Designing a minibinder for a Salmonella transposase domain protein

The target is a transposase IS4-like domain-containing protein from Salmonella enterica.

Target sequence: MTPYSPVFLVCYRCRLERLPVQEYHILRASLICDGRSIPLLSRLVPSAKQNNSLIQKEFLDDLHRCVNPKAKVILITDAGFQSAWFRHIKSLGWDFIGRIRGTVQFCLLHDGERWLKITDVRGKASPEYLGAGWLARAEYARCSGHFYLHKRETRGRKNQRSRGRLSSPTTEKEKRTDIPPDRHELACRSPALV

Starting binder sequence: MSLKEQMQELLQEARELQRKIRDDDDDELIEELEEVGEQIYRLLKKLAKKRGYEIEGFDDQTLTLTVRKIGKPAESVYEAGEFFAFLNR

Predicted starting complex, target first:
Amino acid sequence: MTPYSPVFLVCYRCRLERLPVQEYHILRASLICDGRSIPLLSRLVPSAKQNNSLIQKEFLDDLHRCVNPKAKVILITDAGFQSAWFRHIKSLGWDFIGRIRGTVQFCLLHDGERWLKITDVRGKASPEYLGAGWLARAEYARCSGHFYLHKRETRGRKNQRSRGRLSSPTTEKEKRTDIPPDRHELACRSPALV
Amino acid sequence: MSLKEQMQELLQEARELQRKIRDDDDDELIEELEEVGEQIYRLLKKLAKKRGYEIEGFDDQTLTLTVRKIGKPAESVYEAGEFFAFLNR
């Protein structure tokens, strides 16, 4: 061991992906390195247990055993994880940047005890910092963090508005079908990443 | 309604919600489970404090608690119904 142990930053992407067999998901952690994603740990999970917190905690514990204890770890997680996941990441001494499902409640410290969902919030910038607050309403489930709003294209996932040769020009017509666009995505960052 | 009956009803409701969520990942059911879980948690926290215990965590997907006797470092894990029975013996 050297006279000092430099801290290095390691980022993992964590995902729950449905497999073609329909009865299983794969829970995967991949190392993000130089624009590449290198699979490190995978767990086959029955689809009926995709939200099981015990399985998810065991996965994080397994990942923790594989990671250099001197590393500063950030987990970047897609939608599909809930407060128990983020709280466990913090309990391992790690940080997170997590996408939050649209139905999950959060509140902002400057807004008192007013519990919100992403559908209650609109922003003008991308990203827009909303403030510090709590993820999840139940006292036992609360996870502190910093909330960011990311703007999605109003053109929708179903069609692309052409700005060049690569996209369909039909976006304006489809707005008339009363399909509400996904306008915003909520992200929560652990407080240590302020 | 007695405290025991109240806890039994809450635990039964939580287990039923857990079964439904396993069959259908419905966000409204998840929200209902958190509401029921909060009631279970608050009742157990109040009782635990009277018996000298702190609740360090609660998992509504397994209905388990991590508890610690005040003044001691050791933690123990209980199923919520088991811990309720322990607190009331």
């Amino acid at each position: 061991m050297t006279p000092y142990s430099p801290v290095f930053l390691v980022c993992y992407r964590c995902r729950l992906e449905r497999l073609p067999v329909q009865e299983y998901h794969i829970l995967r952690a991949s190392l993000i390195c130089d624009g590449r994603s290198i699979p490190l740990l995978s767990r086959l999970v029955p689809s009926a247990k995709q939200n099981n917190s015990l399985i998810q905690k065991e996965f994080l514990d397994d990942l923790h055993r594989c990671v250099n204890p001197k590393a500063k770890v950030i987990l970047i997680t897609d939608a599909g994880f809930q407060s128990a996941w983020f709280r466990h990441i913090k309990s391992l001494g790690w940080d997170f940047i997590g996408r939050i499902r649209g139905t999950v409640q959060f509140c902002l410290l400057h807004d008192g005890e007013r519990w919100l969902k992403i559908t209650d919030v609109r922003g003008k910038a991308s990203p827009e910092y909303l403030g510090a607050g709590w993820l999840a309403r139940a006292e036992y489930a609360r996870c502190s963090g910093h909330f960011y709003l990311h703007k999605r294209e109003t053109r929708g996932r179903k069609n692309q508005r052409s700005r060049g040769r690569l996209s369909s020009p039909t976006t304006e017509k489809e707005k008339r079908t009363d399909i509400p666009p996904d306008r915003h995505e909520l992200a929560c960052r652990s407080p240590a990443l302020v | 309604m007695s405290l025991k009956e109240q806890m039994q009803e809450l635990l039964q409701e939580a287990r039923e919600l857990q079964r439904k969520i396993r069959d259908d990942d419905d966000d409204e059911l998840i929200e209902e489970l958190e509401e029921v879980g909060e009631q279970i948690y608050r009742l157990l926290k109040k009782l635990a404090k009277k018996r000298g215990y702190e609740i360090e965590g609660f998992d509504d997907q397994t209905l388990t608690l991590t508890v610690r006797k005040i003044g001691k470092p050791a933690e123990s894990v209980y199923e919520a119904g088991e811990f309720f029975a322990f607190l009331n013996r």

All structures and effects on binding described here are computed predictions, and none comes from a laboratory measurement.

What happens if the starting binder takes Arg22Glu, Asp27His, Glu34His and Phe58Arg together? On the target, Arg22 rests against Ala48, Asp27 forms a salt bridge with Arg101 and touches Thr103, Glu34 grazes the stretch around Ala138, and Phe58 lies against Tyr140. Predicted binding is much weaker, with no reliable placement on the target, so the start remains the working design. Losing a charge pair and an aromatic contact could both hurt, but the four edits cannot be judged separately.

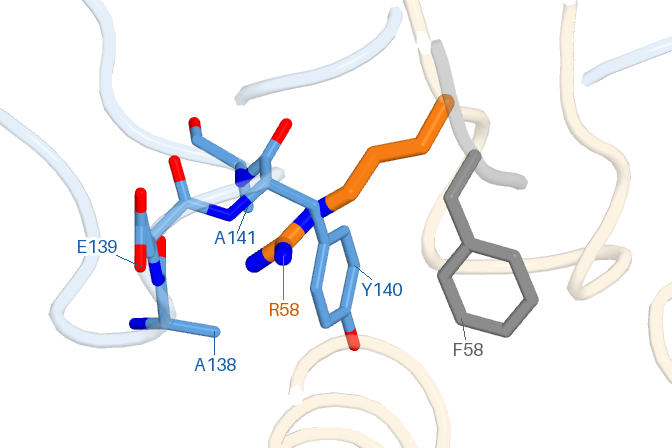
Phe58Arg overlaid on the earlier pose near target Ala138 to Ala141, with the old side chain gray, the new one orange and target residues blue. In every panel, a dashed line is a polar contact in that particular model; the text follows the consensus of the predictions, so the two can differ.

How does Asp59Tyr fare alone? This strand aspartate hydrogen-bonds to the target's Ser53 and pairs with its Lys57. The mutant's predicted binding is far weaker, and it finds no dependable pose. Tyrosine removes the negative charge and adds a bulky ring, either of which may suit this polar spot poorly.

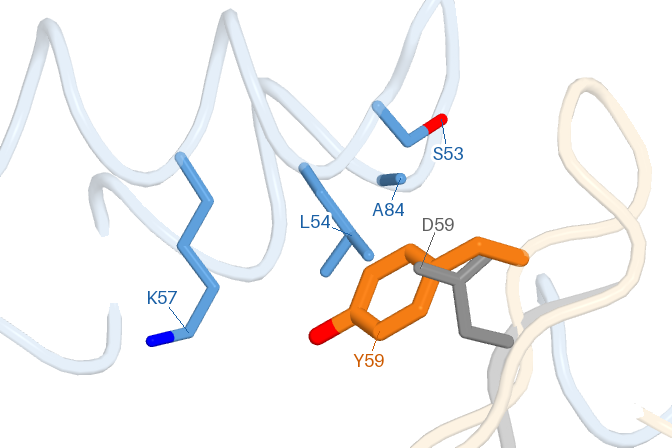
Asp59Tyr beside target Ser53, Leu54 and Lys57.

What about combining Asp25Tyr, Asp27His, Asp60Arg and Gln61His? Asp27 pairs with target Arg101, while the other three, all in loops, hydrogen-bond to the target's Asn51, Tyr140 and Ser53 backbone, respectively. Predicted binding is much weaker, and the complex becomes uncertain. Removing three acids near a surface bearing arginine and lysine is a plausible cause, though no single edit can be blamed.

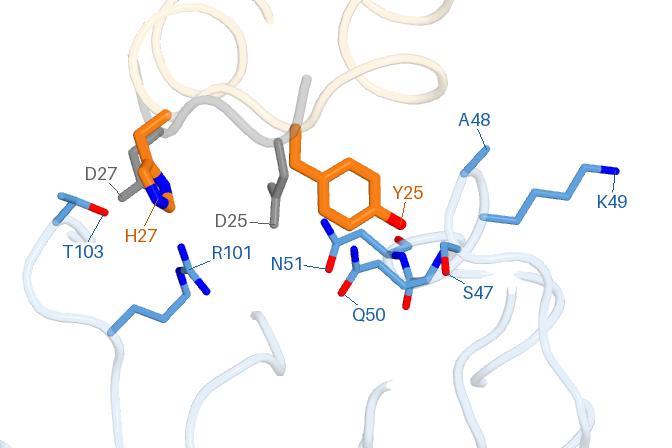
Asp25Tyr and Asp27His overlaid on the earlier pose near target Asn51, Arg101 and Thr103.

Does Leu33Phe make a difference? Leu33, in the binder's second helix, only brushes target Tyr140. Predicted binding is essentially unchanged, and the edit is not kept. The phenylalanine makes no lasting contact with the target, so its larger surface apparently goes unused.

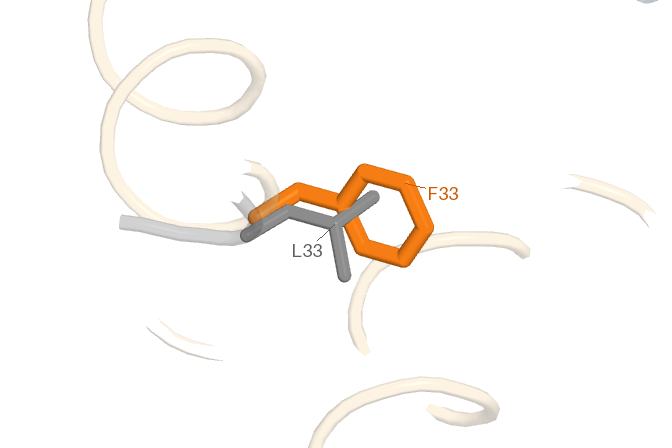
Leu33Phe, with no target residue near enough to draw.

What does Phe58Asn do to a binder whose Phe58 ring sits against target Tyr140? It makes predicted binding far weaker and leaves no trustworthy pose. With just one edit, this mutant shows that the position matters. A small polar amide probably cannot replace the broad nonpolar surface that phenylalanine offers the tyrosine.

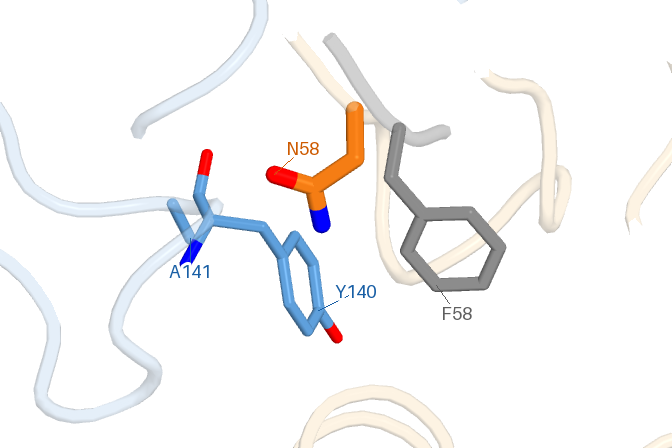
Phe58Asn overlaid on the earlier pose near target Tyr140 and Ala141.

What follows from shortening a side chain by one carbon, as in Glu38Asp? Glu38, in the second helix, touches target Ala138 and hydrogen-bonds to the backbone of Glu139, close to that residue's own negative charge. Predicted binding is stronger, and this mutant becomes the working design. Asp38 keeps the same contacts, and binder Arg42 now lies near the like-charged target Arg142, so the contacts do not explain the gain. Perhaps the shorter chain holds the backbone bond with less freedom to move.

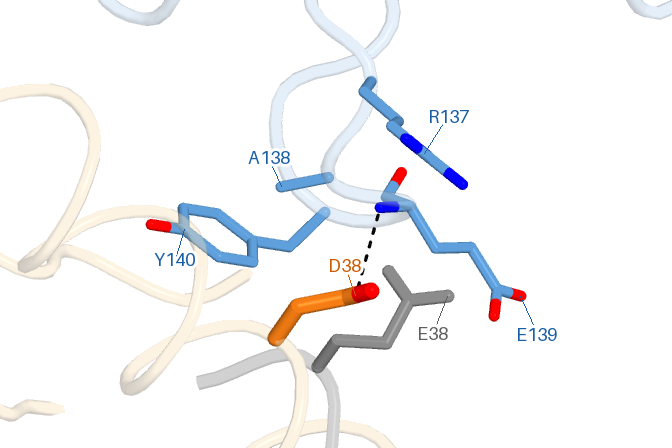
Glu38Asp beside target Arg137 to Tyr140.

How does that design respond to Asp24Gly, Asp25Pro, Gly37Met and Arg42Lys? Asp24 has no steady partner, Asp25 hydrogen-bonds to target Asn51, Gly37 skims target Tyr140, and Arg42 pairs with target Glu139 while sitting near Arg142. Together they give stronger predicted binding, and all four carry forward.

Met37 now presses against Tyr140, while Gly24 stays clear of the target and Pro25 and Lys42 touch it only lightly. Binder Glu34, Asp38 and Gln61 gain contacts with target Ala138, Tyr140 and Leu54, respectively. Fuller packing around the tyrosine and relief of repulsion from Arg142 may help, but the credit belongs to the set.

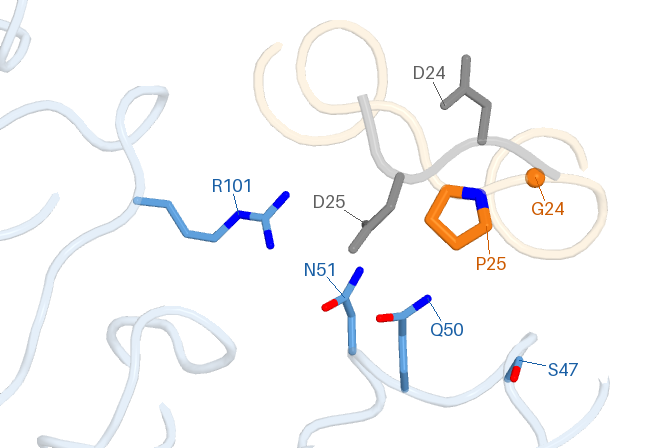
Asp25Pro and Asp24Gly near target Ser47, Gln50, Asn51 and Arg101.

Lys42 makes only glancing contact with target Glu139, so what does Lys42Asn change? Predicted binding is much weaker, with no settled pose. So faint a contact does not account for this. Arginine and lysine may both supply useful positive charge near Glu139, and asparagine is also less favorable in a helix.

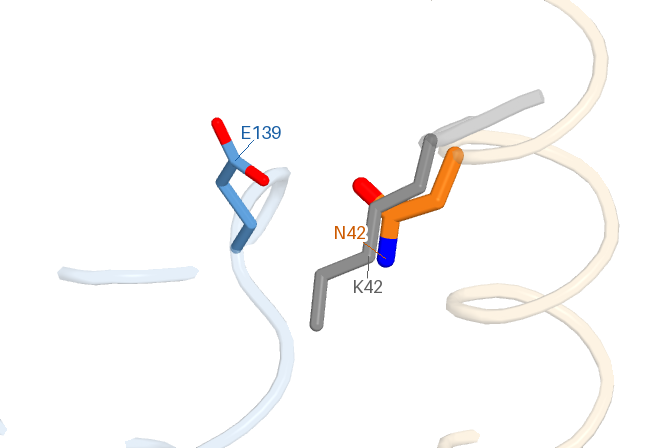
Lys42Asn beside target Glu139.

What comes of Asp27Glu, Glu31Tyr, Glu34Lys and Asp59Ile together? On the target, Asp27 pairs with Arg101, Glu31 bonds to Gln105 and Lys117, Glu34 lies against Ala138 and Tyr140, and Asp59 now just reaches Ser53 and Leu54. The result is far weaker predicted binding and no credible placement. The mutant loses three acids and gains a lysine, which likely upsets the charge match, though the individual effects are unknown.

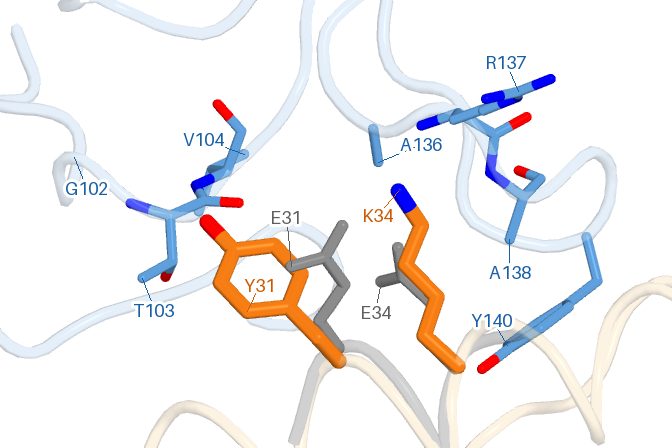
Glu34Lys and Glu31Tyr overlaid on the earlier pose near target Thr103, Ala138 and Tyr140.

And Asp59Glu, which lengthens a side chain that only brushes target Ser53 and Leu54? Predicted binding is stronger, making this the new working design. Glu59 hydrogen-bonds to Ser53, rests on Leu54 and forms a salt bridge with Lys57. The extra carbon seems to bring the charge back within reach.

Other contacts adjust too. Binder Pro25 and Ile30 settle against target Ala48 and Asn51, binder Asp60 trades target Tyr140 for Ser53, and binder Gln61 stops packing against that serine.

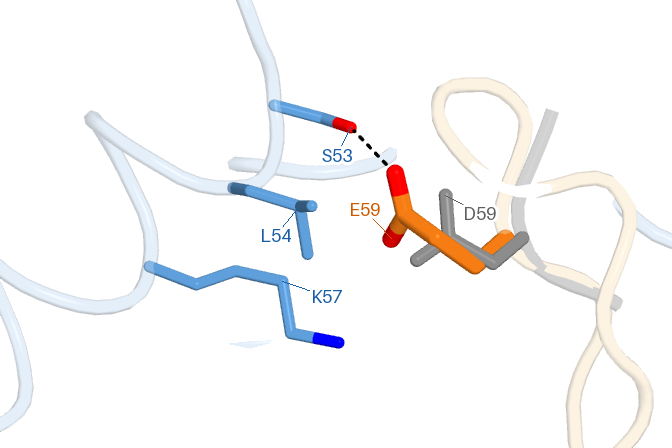
Asp59Glu beside target Ser53, Leu54 and Lys57.

Does Ser76Ala matter, on a third-strand residue with no stable target contact? Predicted binding stays about the same, and serine is retained. Alanine finds no partner either, so the hydroxyl appears to contribute little.

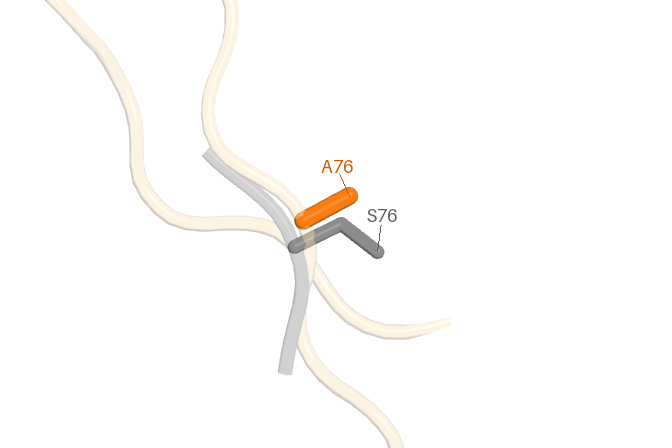
Ser76Ala, with no target residue in drawing range.

What of Glu28Asp, where the second-helix glutamate has no regular partner on the target? There is no appreciable change in predicted binding, and the working design stands. Asp28 also stays out of contact and preserves the charge, which probably explains the indifference.

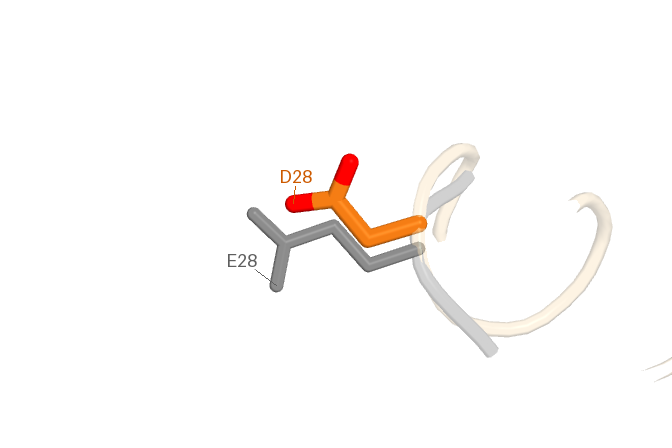
Glu28Asp, with no target residue close enough to show.

Further along the helix, Glu35 also lacks a steady contact, so how does Glu35Asp compare? Predicted binding holds level, and the edit is set aside. Asp35 engages nothing new. The same shortening that helped at position 38 seems to count for little without a partner.

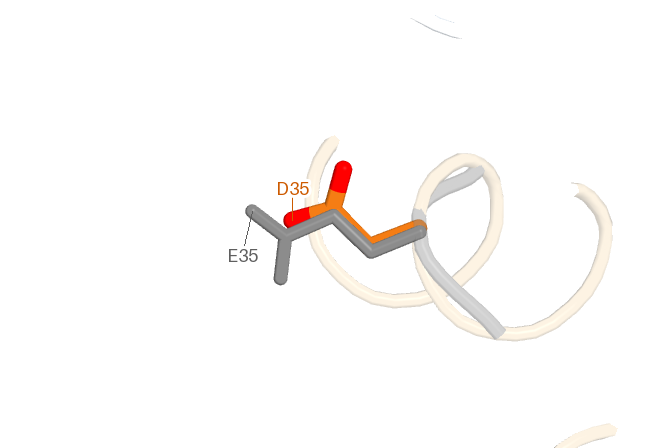
Glu35Asp, shown without target residues because none is near enough.

Can Phe58Leu supply the contact that phenylalanine makes with target Tyr140? Predicted binding is weaker, so Phe58 stays. Leucine still touches the tyrosine, and the penalty is milder than asparagine's was in the starting design. This suggests that nonpolar character does part of the job, while a larger aromatic surface does it better.

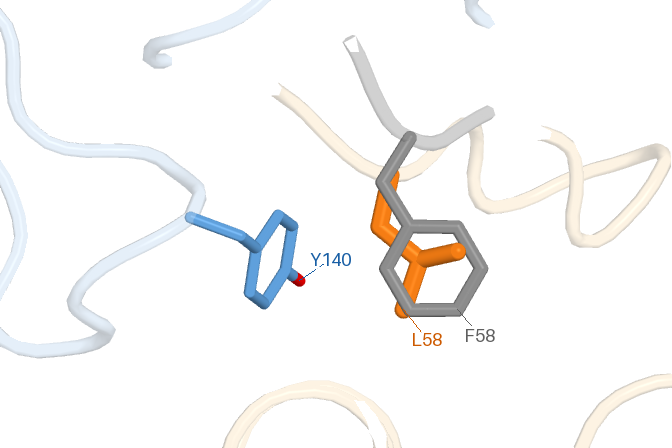
Phe58Leu beside target Tyr140.

What is the effect of Asp60Asn, which neutralizes a loop residue hydrogen-bonded to target Ser53? Weaker binding is predicted, and Asp60 is kept. The amide preserves that bond, but binder Glu31 loses its salt bridge with target Lys117 elsewhere. The negative charge may strengthen the serine bond or steady the overall pose, though the contacts do not show how.

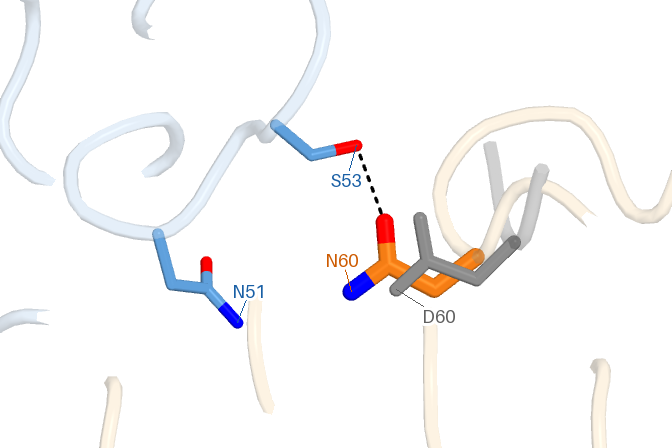
Asp60Asn beside target Asn51 and Ser53.

How does Asp38Ile fare? Asp38 nestles against target Ala138, Glu139 and Tyr140 and bonds to the Glu139 backbone, despite the nearby like charge. Predicted binding is much weaker, and the binder shifts. Ile38 keeps only the Ala138 contact. Binder Pro25 and Ile30 lose their packing and Glu31 its bond to target Gln105, while Glu35 and Asp60 pick up target Arg137 and Tyr140. Isoleucine's side chain cannot accept a hydrogen bond, so the backbone bond probably anchors the pose and outweighs the repulsion.

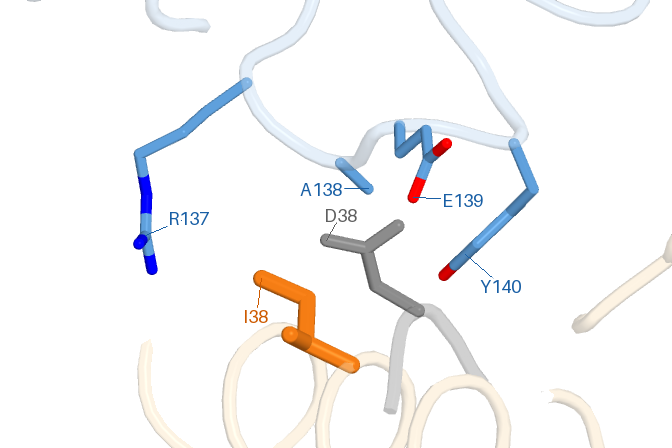
Asp38Ile beside target Arg137 to Tyr140.

What if Glu34Lys, Asp38Glu, Glu59Arg and Thr62Arg arrive together? Glu34 grazes target Ala138 and Tyr140, Asp38 holds the target's Glu139 backbone, Glu59 pairs with target Lys57, and Thr62 skims target Leu54. Predicted binding is far weaker, with no convincing pose. Arg59 could repel Lys57, and position 38 reverts to the less favored glutamate, but the causes cannot be untangled.

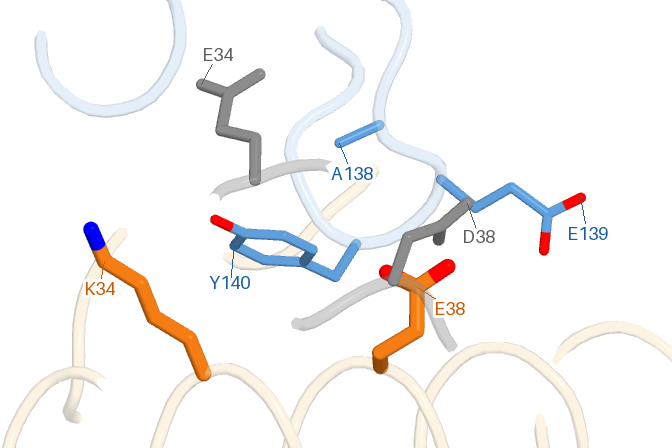
Asp38Glu and Glu34Lys near target Ala138, Glu139 and Tyr140.

What does Glu59Ser do, given that the glutamate engages target Ser53, Leu54 and Lys57? Predicted binding is weaker, and Glu59 remains. Ser59 holds none of these contacts, and binder Asp60 swings from Ser53 back to target Tyr140. Serine presumably lacks both the reach and the charge this site favors.

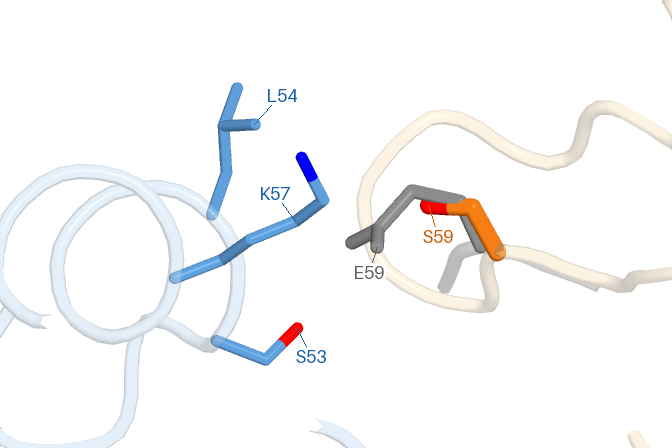
Glu59Ser beside target Ser53, Leu54 and Lys57.

The best design overall carries Asp24Gly, Asp25Pro, Gly37Met, Glu38Asp, Arg42Lys and Asp59Glu. Its predicted binding is much stronger than the start's, and its interface is modelled with confidence.

Final binder sequence: MSLKEQMQELLQEARELQRKIRDGPDDELIEELEEVMDQIYKLLKKLAKKRGYEIEGFEDQTLTLTVRKIGKPAESVYEAGEFFAFLNR

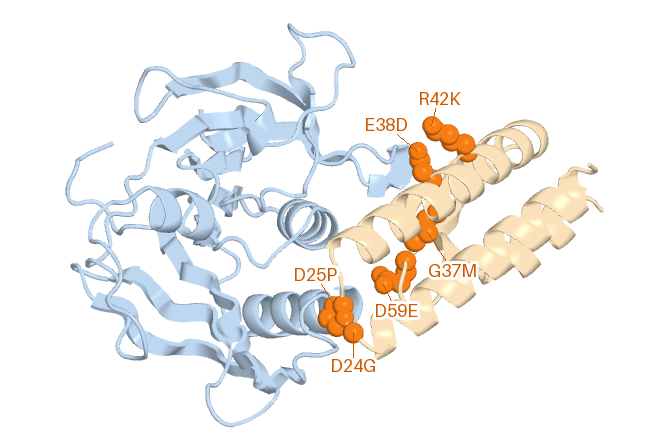
The final complex, with the target pale blue, the binder pale orange and side chains that differ from the start as orange spheres.

The predictions favor a binder that surrounds the target's Tyr140 with nonpolar surface, from an aromatic residue at 58 together with Met37 and Tyr41. They favor a short acid at 38 to bond to the target's Glu139 backbone, and positive side chains at 42 and 45 near the Glu139 side chain. Facing the target's Ser53, Leu54 and Lys57, glutamate does best at 59, with aspartate at 60 and Gln61 alongside. Binder Asp27 and Glu31 pair with target Arg101 and Lys117, and Pro25 and Ile30 add packing, although none of these four, nor positions 37, 41, 45 or 61, was edited alone.

The predictions disfavor a smaller or polar residue at 58, isoleucine at 38, asparagine at 42 or 60, tyrosine or serine at 59, and stripping several interface acids at once. The edits tried at 28, 33, 35 and 76, which have little or no contact with the target, are expected to offer no gain.